# Reading a minibinder interface, swap by swap

The starting design is an 81-residue minibinder with four helices, sitting against a mostly helical patch of a phospholipid/glycerol acyltransferase domain-containing protein from Myxococcia. All structures and binding effects described here are computed, and none has been measured.

Target sequence: MGSGQEPQTDRTGAMSRDPGMARRHARQRAVSMAASPIWVTGGVLLMRFYFRYRIANVRKLREQYRRIRAQSDAPMLVCANHLTLVDSFLIIWALGSGFYLVRHPDELPWNTPESTNFGRNAFTKSLIFLAKCIPITRGGAREDVGDVLERVKHLLVRGETALLFPEAGRSRSGRVEEASAAWGVGRIVGAVPGCRVLCVYLRGREQETWGDFPVKGDTMDVQLACIEPKSDAKGVRRSRDLAQQIVRQIVRMEEDYFDARQ

Starting binder sequence: MPPNTPAERLARILQLGAAMIAISVLDRAASTPEERARRDELERQLMAASDDETDAWLFGRASPDVHRRMMRFFRDVARNL

Computed backbone of the complex, before any changes:
């Protein structure tokens, strides 16, 4: 006699490894969402009025993003190039106005900031905890990096959004480097069925290379392209192939950016 | 028409921040369709102004129509608290 229930197909099987992880994620999420009116408002006011950043064609850009999100309920990972310390927030703000963001805290993406840049003391650890951040030490213990990746898989399967930099850090050449593709993003995409990747290319018009902050008053150009990477490869080669597809897409977006500037 | 002073601009920036926080609070407290409709109307009022119109308002250079819409928005937010 067969089972009365079929095994459920889910978007990943990884969630069950650490039941305490799901509880810790839910706790941080609740706290971060309760605090979001403050850190979203503060961030938007800082970017818009202190730094005076502008986002080119922002209404059209936000309409494009809403269309992309409306096309599917499938998990979405945001992947972007990385040149400055504030890229995560600039991308969040490019995808939604301040008033939209404070009304939709569930749509705010989780970030994985580098521990050596952030989270060195109790104060900054508290700030990034409140801002939907899961700090990671790149090059740290393999178990610690793996725990962060499993948490990102968990939140994506739940329908939350994450933002990752597939080059792992700020590009020191000032350009997107295919050789810099970190295969961790491919592990996530490969483990989350149907995962869509929103590729984002972000650059200030005065941004010649990497740095801490874009020049005050600069205008940000932002491009979006949504892909669903797929690979017939197996094991580590699959993860690398998926990561390379993502970075190649961002390279094409960078080429388009500079071609339009000629 | 003279532009706003730095202190006047700062005050208007703080008004925008307070409105963002207030709308978040109101949205989280909304429990009925009427309350949600009021929140949607507040967002529509603000979204009717472009970023350029909002910047002009901050510097004291907005048209009288834009100025009235901005001030109505802030009154309506305050009334709903």
């Amino acid at each position: 006699m067969g089972s009365g229930q079929e095994p459920q197909t889910d978007r990943t099987g990884a969630m069950s490894r650490d039941p305490g992880m799901a509880r810790r994620h839910a706790r941080q999420r609740a706290v971060s969402m309760a605090a979001s009116p403050i850190w979203v408002t503060g961030g938007v006011l800082l970017m818009r009025f202190y730094f005076r950043y502008r986002i080119a064609n922002v209404r059209k850009l936000r309409e494009q993003y809403r269309r992309i999100r409306a096309q599917s309920d499938a998990p979405m990972l945001v992947c972007a190039n990385h040149l400055t310390l504030v890229d995560s927030f600039l991308i969040i703000w490019a995808l939604g106005s301040g008033f939209y963001l404070v009304r939709h805290p569930d749509e705010l993406p989780w970030n994985t900031p580098e521990s050596t840049n952030f989270g060195r003391n109790a104060f900054t650890k508290s700030l990034i905890f409140l801002a939907k951040c899961i700090p990671i030490t790149r090059g740290g213990a393999r178990e610690d990096v793996g725990d962060v990746l499993e948490r990102v898989k968990h939140l994506l399967v739940r329908g939350e959004t994450a933002l990752l930099f597939p080059e792992a850090g700020r590009s020191r050449s000032g350009r997107v480097e295919e050789a810099s593709a970190a295969w961790g993003v491919g592990r996530i995409v490969g483990a989350v069925p149907g995962c869509r990747v929103l590729c984002v290319y972000l650059r200030g018009r005065e941004q010649e290379t990497w740095g801490d902050f874009p020049v005050k008053g600069d205008t940000m150009d932002v491009q979006l392209a949504c892909i669903e990477p797929k690979s017939d490869a197996k094991g580590v080669r699959r993860s690398r192939d998926l990561a390379q597809q993502i970075v190649r897409q961002i390279v094409r977006m960078e080429e388009d950016y500079f071609d339009a500037r000629q | 028409m003279p532009p706003n002073t730095p202190a006047e601009r700062l005050a208007r920036i703080l008004q925008l921040g307070a409105a963002m926080i207030a709308i978040s609070v109101l949205d989280r407290a909304a429990s009925t369709p009427e309350e949600r409709a009021r929140r949607d109307e507040l967002e529509r009022q603000l979204m009717a102004a472009s970023d350029d119109e909002t910047d002009a308002w901050l510097f004291g250079r907005a048209s009288p129509d834009v100025h009235r819409r901005m001030m109505r928005f802030f009154r309506d937010v305050a009334r709903n608290l």

The binder's first helix lays Ile13, Leu16, Met20 and Ile23 across a greasy surface that includes the target's Leu45, Phe49 and Phe99. Charged groups flank this patch. On one side, binder Asp27, Asp40 and Glu43 gather around target Arg103. On the other, acidic residues in the binder's third helix pair with target Arg48 and Arg54.

## 1. What happens with I21L and D40W?

Predicted affinity decreases sharply from the starting design. Binder Ile21 originally rests on target Thr41, and binder Asp40 forms a salt bridge with target Arg103. The variant cannot be placed reliably, so its contacts are unknown. Trading a negative charge for a bulky ring is a plausible cause, though the leucine may contribute.

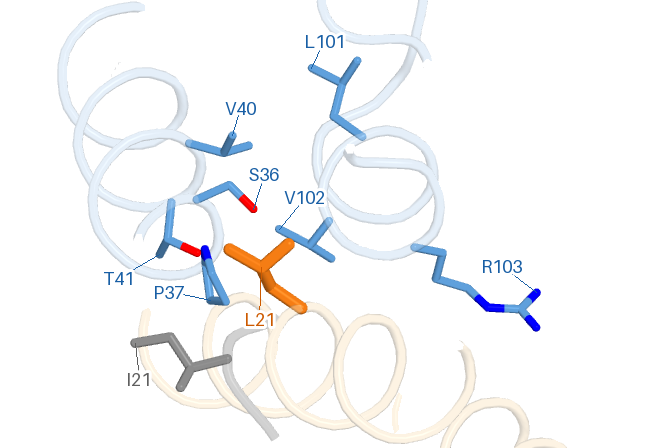
I21L laid onto the earlier pose, with the old side chain gray, the new one orange and target residues, including Pro37 and Thr41, blue. The close-ups each come from a single predicted structure, whose polar contacts are dashed; the discussion ignores those that don't recur across predictions.

## 2. What does M20S do by itself?

This swap is predicted to be very damaging. In the running best, binder Met20 reaches from the first helix to target Thr41, Gly98 and Phe99. With serine, no dependable binding pose emerges. A short, polar side chain probably leaves empty the space that methionine's long, flexible one fills.

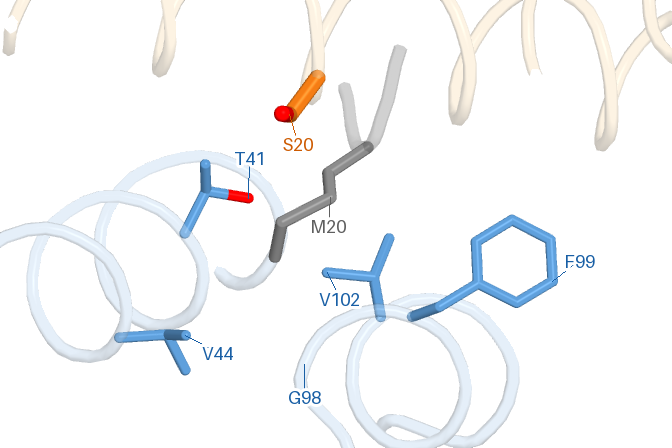
M20S beside target Thr41, Val44, Gly98 and Phe99.

## 3. How does D51A fare?

Computed binding goes down steeply. Asp51, in the binder's third helix, meets target Arg48 through a salt bridge and a backbone hydrogen bond. Alanine could keep the backbone bond but has no charge to offer. The missing carboxylate may matter for pairing or for local shape, but the variant's placement is too uncertain to tell.

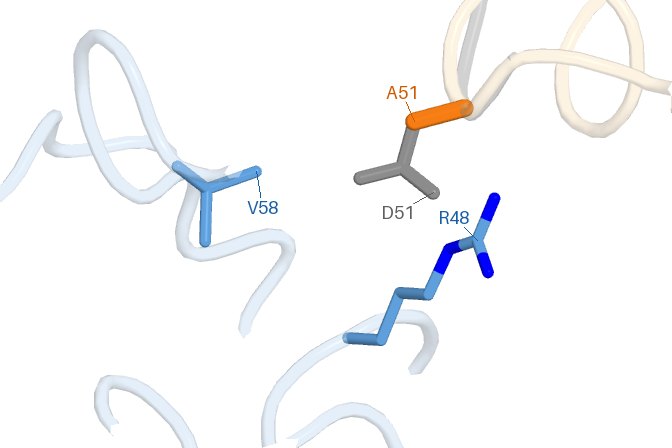
D51A laid onto the earlier pose, near target Arg48 and Val58.

## 4. Where do E43W and T54D lead?

The design scores far below the running best. Binder Glu43 gives up its salt bridge to target Arg103, and the tryptophan instead lies against target Phe99, Tyr100 and Arg103. Binder Thr54 only grazes target Arg48, whereas the new aspartate hydrogen-bonds to the backbone of target Gly98.

Elsewhere, binder Asp51 and Asp52 lose their salt bridges, binder Met47 loses its backbone bond to target Arg59, and binder Arg39 comes close to the similarly charged target Arg103. The added packing seems unable to repay these polar costs.

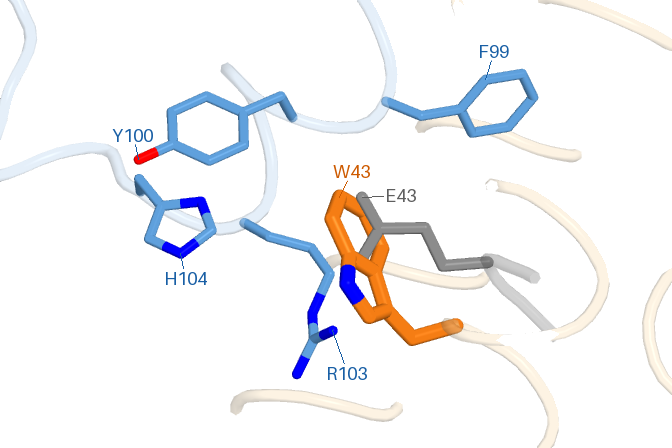
E43W with target Phe99, Tyr100, Arg103 and His104.

## 5. What about D40T with T54Y?

Together they are predicted to be very harmful, and the binder finds no convincing seat. Threonine cannot reproduce the salt bridge from binder Asp40 to target Arg103. Tyrosine puts a large ring where binder Thr54 just brushes target Arg48. Lost charge, crowding or both could be responsible.

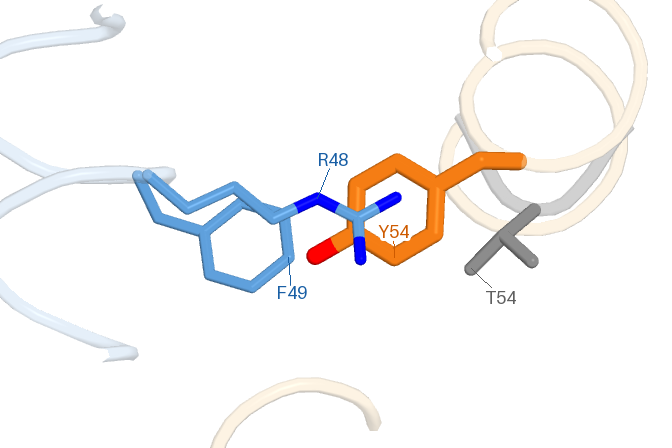
T54Y laid onto the earlier pose, next to target Arg48 and Phe49.

## 6. How do M47H and D52W change things?

Predicted affinity decreases by a wide margin. In the running best, binder Met47 touches target Ser97 and bonds through its backbone to target Arg59, while binder Asp52 pairs with target Arg54. The swaps replace a flexible chain and a negative charge with rigid rings. Without a trustworthy model of the new complex, it is unclear which fits poorly.

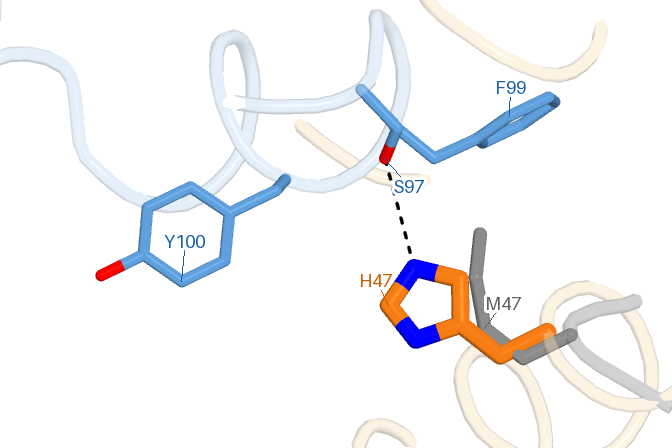
M47H near target Ser97, Phe99 and Tyr100.

## 7. What comes of I13W plus E43V?

This design also scores far below the running best, with no clear binding position. Binder Ile13 normally nestles against target Leu45 and Phe49, where tryptophan may be too large despite being hydrophobic. Valine also removes the charge that binder Glu43 presents to target Arg103, so either swap could explain the drop.

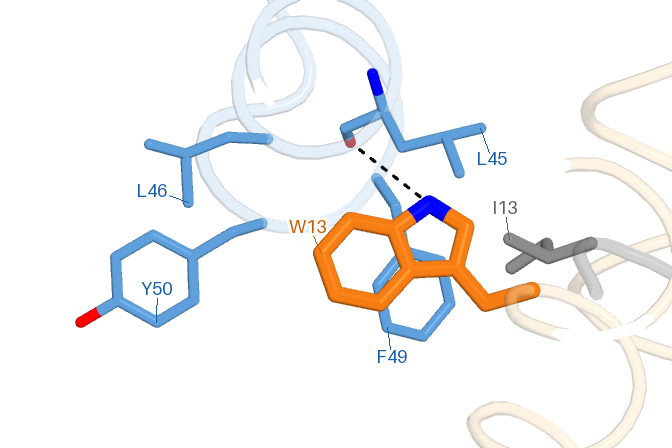
I13W among target Leu45, Leu46, Phe49 and Tyr50.

## 8. What is the effect of M20I and I21A?

Computed binding goes down a long way. Binder Met20 and Ile21 both cover target Thr41, with the methionine extending to target Gly98 and Phe99. The replacements stay nonpolar, but isoleucine is shorter than methionine and branches near the backbone, while alanine offers only a methyl group. They may lack the reach, although no reliable pose is available to confirm it.

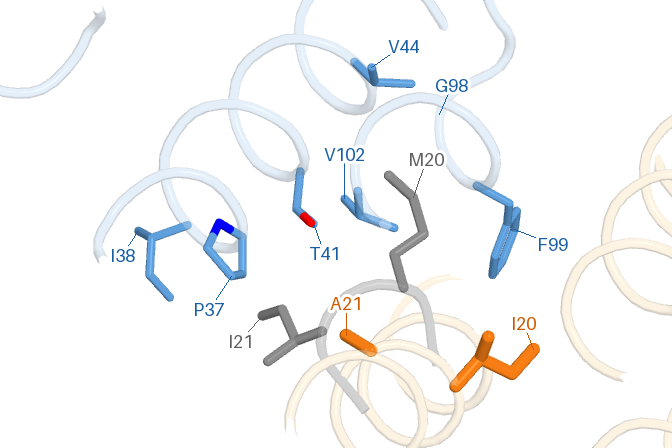
M20I and I21A laid onto the earlier pose, facing target Thr41, Gly98 and Phe99.

## 9. How does the pair I21F and L58K compare?

It is predicted to be highly damaging, so the starting design remains the running best. Binder Ile21 contacts target Thr41, and binder Leu58 leans on target Phe49. The variant's contacts are unresolved. Lysine may pay a price for bringing charge into a greasy contact, and phenylalanine may crowd its neighbours.

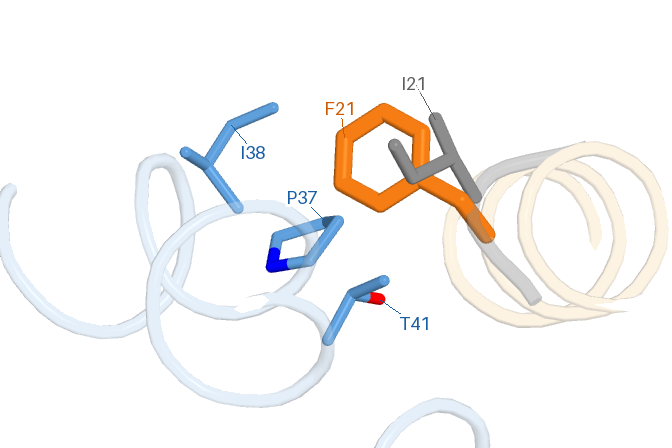
I21F laid onto the earlier pose, by target Pro37, Ile38 and Thr41.

## 10. What do R39V and L46W bring?

Predicted affinity increases greatly, and both swaps are carried forward in a new running best. Both lie in the binder's second helix. Binder Arg39 hardly meets target Arg103, whereas valine settles against it. At binder position 46, tryptophan contacts target Phe99, as leucine did.

Valine plausibly helps by removing a positive charge near the target's arginine and offering a small nonpolar surface instead. Because the swaps arrive together, neither can claim the gain alone.

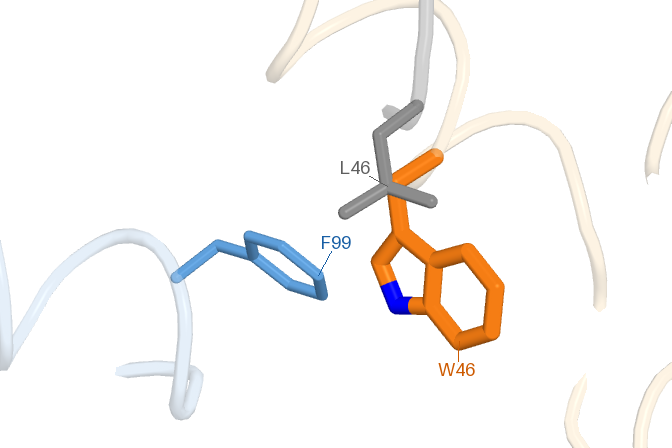
L46W beside target Phe99.

## 11. What follows from W46I?

Computed binding goes up, and this design becomes the running best, carrying Val39 and Ile46. Tryptophan and isoleucine both rest against target Phe99, so the contacts do not explain the gain. The smaller side chain may simply fit more comfortably. This isolated swap does suggest that the target's aromatic ring needs no aromatic partner here.

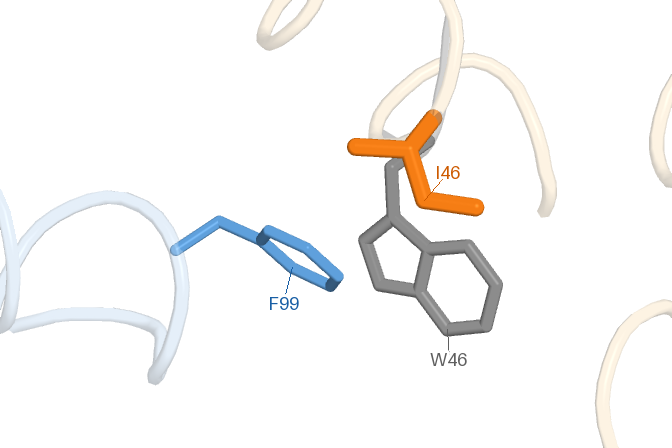
W46I beside target Phe99.

## 12. Where do A7S and M20Q land?

The pair is predicted to be tolerated, scoring about level with the running best, and is not kept. Binder position 7 makes no lasting target contact as alanine or serine. Binder Gln20 retains methionine's packing with target Thr41, Gly98 and Phe99, exchanges target Val44 for Val102, and adds hydrogen bonds to Thr41 and the Phe99 backbone.

Meanwhile, binder Ala19 loses touch with target Phe99, and binder Ser24 loses its bond to the backbone of target Val102. Glutamine is polar like serine but about as long as methionine, which suggests that reach matters at position 20.

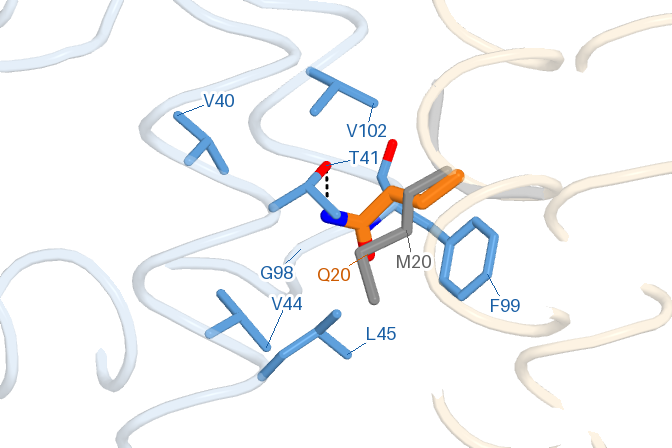
M20Q surrounded by target Thr41, Val44, Gly98, Phe99 and Val102.

## 13. What results from I13V and A49N?

Predicted affinity is essentially unchanged, and the running best stands. Binder Val13 still meets target Leu45 and Phe49. In the binder's loop, Asn49 keeps alanine's backbone hydrogen bond to target Arg59, which needs no particular side chain. New contacts from binder Leu16 to target Phe99 and binder Phe59 to target Arg52 bring no evident net benefit.

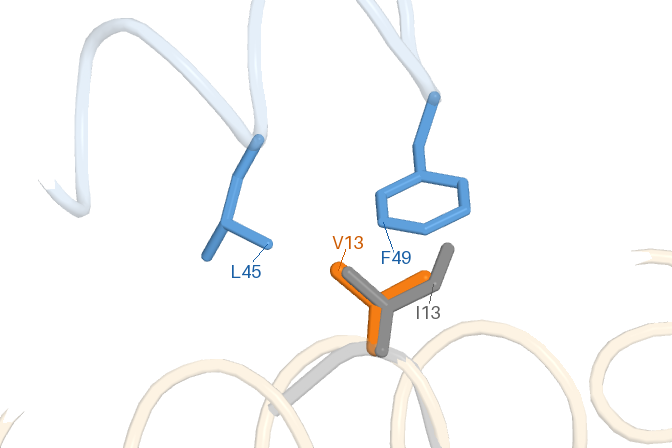
I13V against target Leu45 and Phe49.

## 14. How do M20V and S24N play out?

The design scores far below the running best and has no well-defined pose. Valine is too short to be likely to cover binder Met20's span across target Thr41, Val44, Gly98 and Phe99. Binder Ser24 fits against target Pro37 and Val102, bonding to the latter's backbone, and the larger asparagine could disturb that arrangement too.

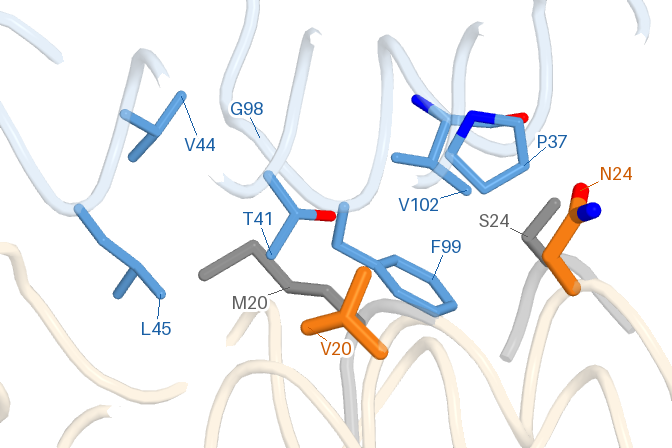
M20V and S24N with target Pro37, Thr41, Phe99 and Val102.

## 15. What does R28K do alone?

It is predicted to be harmless but offers no gain, so arginine stays. Binder Arg28 hydrogen-bonds to target Ser36 and the backbone of target Met33, and lies against target Pro37. Lysine holds no persistent contact. Binder Met20 also loses target Val44, and binder Ile21 loses target Thr41. These contacts apparently add little, perhaps because water can satisfy the polar groups about as well as arginine does.

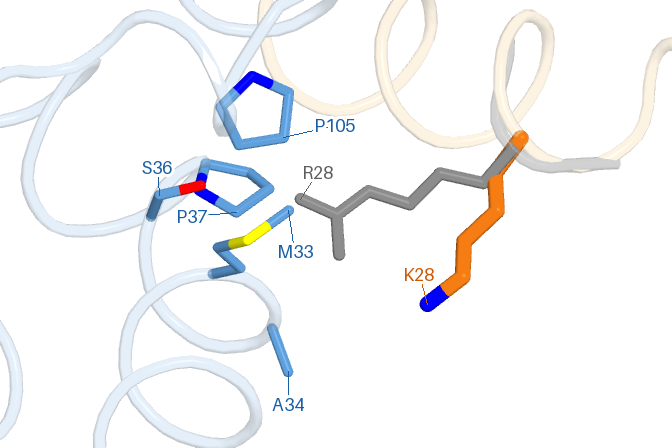
R28K near target Met33, Ser36 and Pro37.

## 16. What happens when G17N joins I23F?

Computed binding goes down markedly. Binder Gly17 scarcely reaches target Thr41 and Leu45, while asparagine hydrogen-bonds to the first and presses on the second. Binder Phe23 keeps isoleucine's contacts with target Phe99 and Arg103 and adds Val102. Binder Phe59 also picks up target Arg52.

However, binder Ile13, Ala19 and Met20 lose their respective contacts with target Leu45, Phe99 and Val44. One reading is that the extra bulk props the first helix away from its seat.

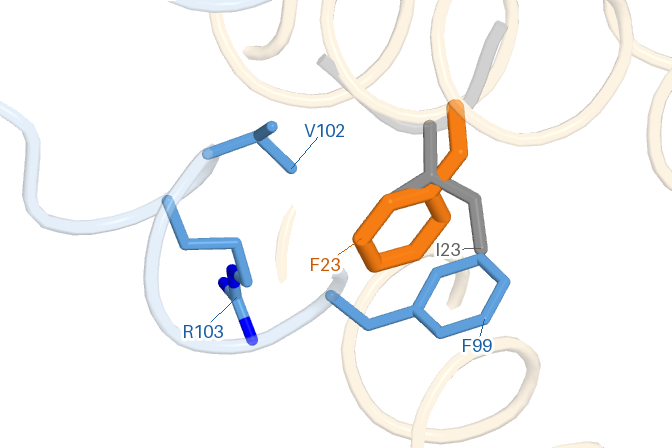
I23F alongside target Phe99, Val102 and Arg103.

## 17. How does D40S with E43P fare?

The combination is predicted to be severely damaging, leaving the running best in place. Binder Asp40 and Glu43 both form salt bridges with target Arg103, and the glutamate also touches target Phe99. The variant yields no credible bound arrangement. Both charges are gone, and proline, which lacks a backbone amide hydrogen, may also distort the second helix.

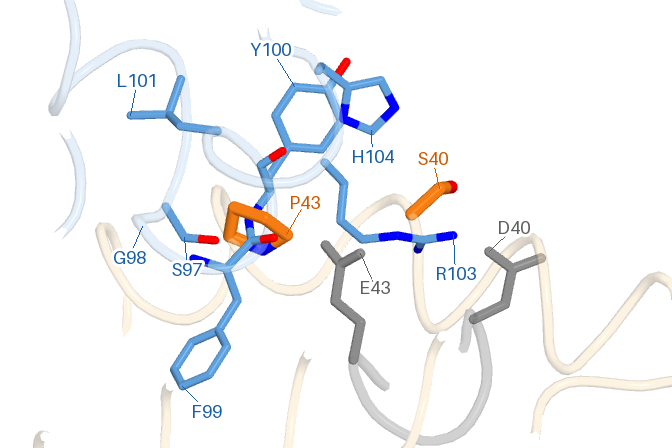
E43P and D40S laid onto the earlier pose, near target Phe99, Tyr100 and Arg103.

## What does this target want from a binder?

The best design overall is design 11, which differs from the start by R39V and L46I. It scores far above the starting design, and its interface is predicted with confidence.

Final binder sequence: MPPNTPAERLARILQLGAAMIAISVLDRAASTPEERARVDELERQIMAASDDETDAWLFGRASPDVHRRMMRFFRDVARNL

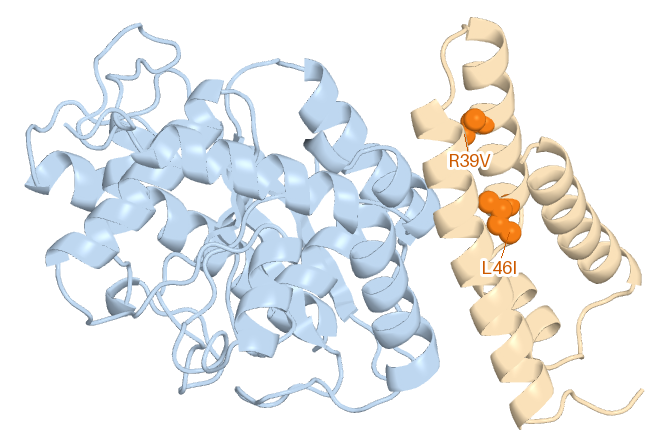
The whole final complex, with the target pale blue, the binder pale orange and the changed side chains, Val39 and Ile46, as orange spheres.

The predictions favor a first helix that lies closely over target Thr41, Leu45, Phe49 and Phe99. Binder position 20 appears to need a long side chain without a branch near the backbone. Methionine or glutamine serves, whereas serine alone, and isoleucine or valine in paired swaps, greatly lower predicted affinity. Position 13 accepts isoleucine or valine, and the hydrogen bonds of Arg28 look dispensable. Designs that add bulk at positions 13, 17, 21, 23 or 24 fare poorly, though each carries more than one swap.

Around target Arg103, the predictions favor keeping binder Asp27, Asp40 and Glu43. Asp27 is never varied, but every paired swap that removes either of the others scores far lower. The preferred neighbours on the binder are a neutral valine at 39 and isoleucine at 46, which outscores tryptophan against target Phe99.

In the binder's third helix, the predictions favor retaining Asp51, although the reason is uncertain: the final model keeps only its backbone bond to target Arg48, with binder Asp55 supplying the salt bridge. They also suggest keeping binder Leu58 nonpolar against target Phe49. Above all, they argue against shortening position 20, stripping the acids around target Arg103, or adding large rings just to make more contacts.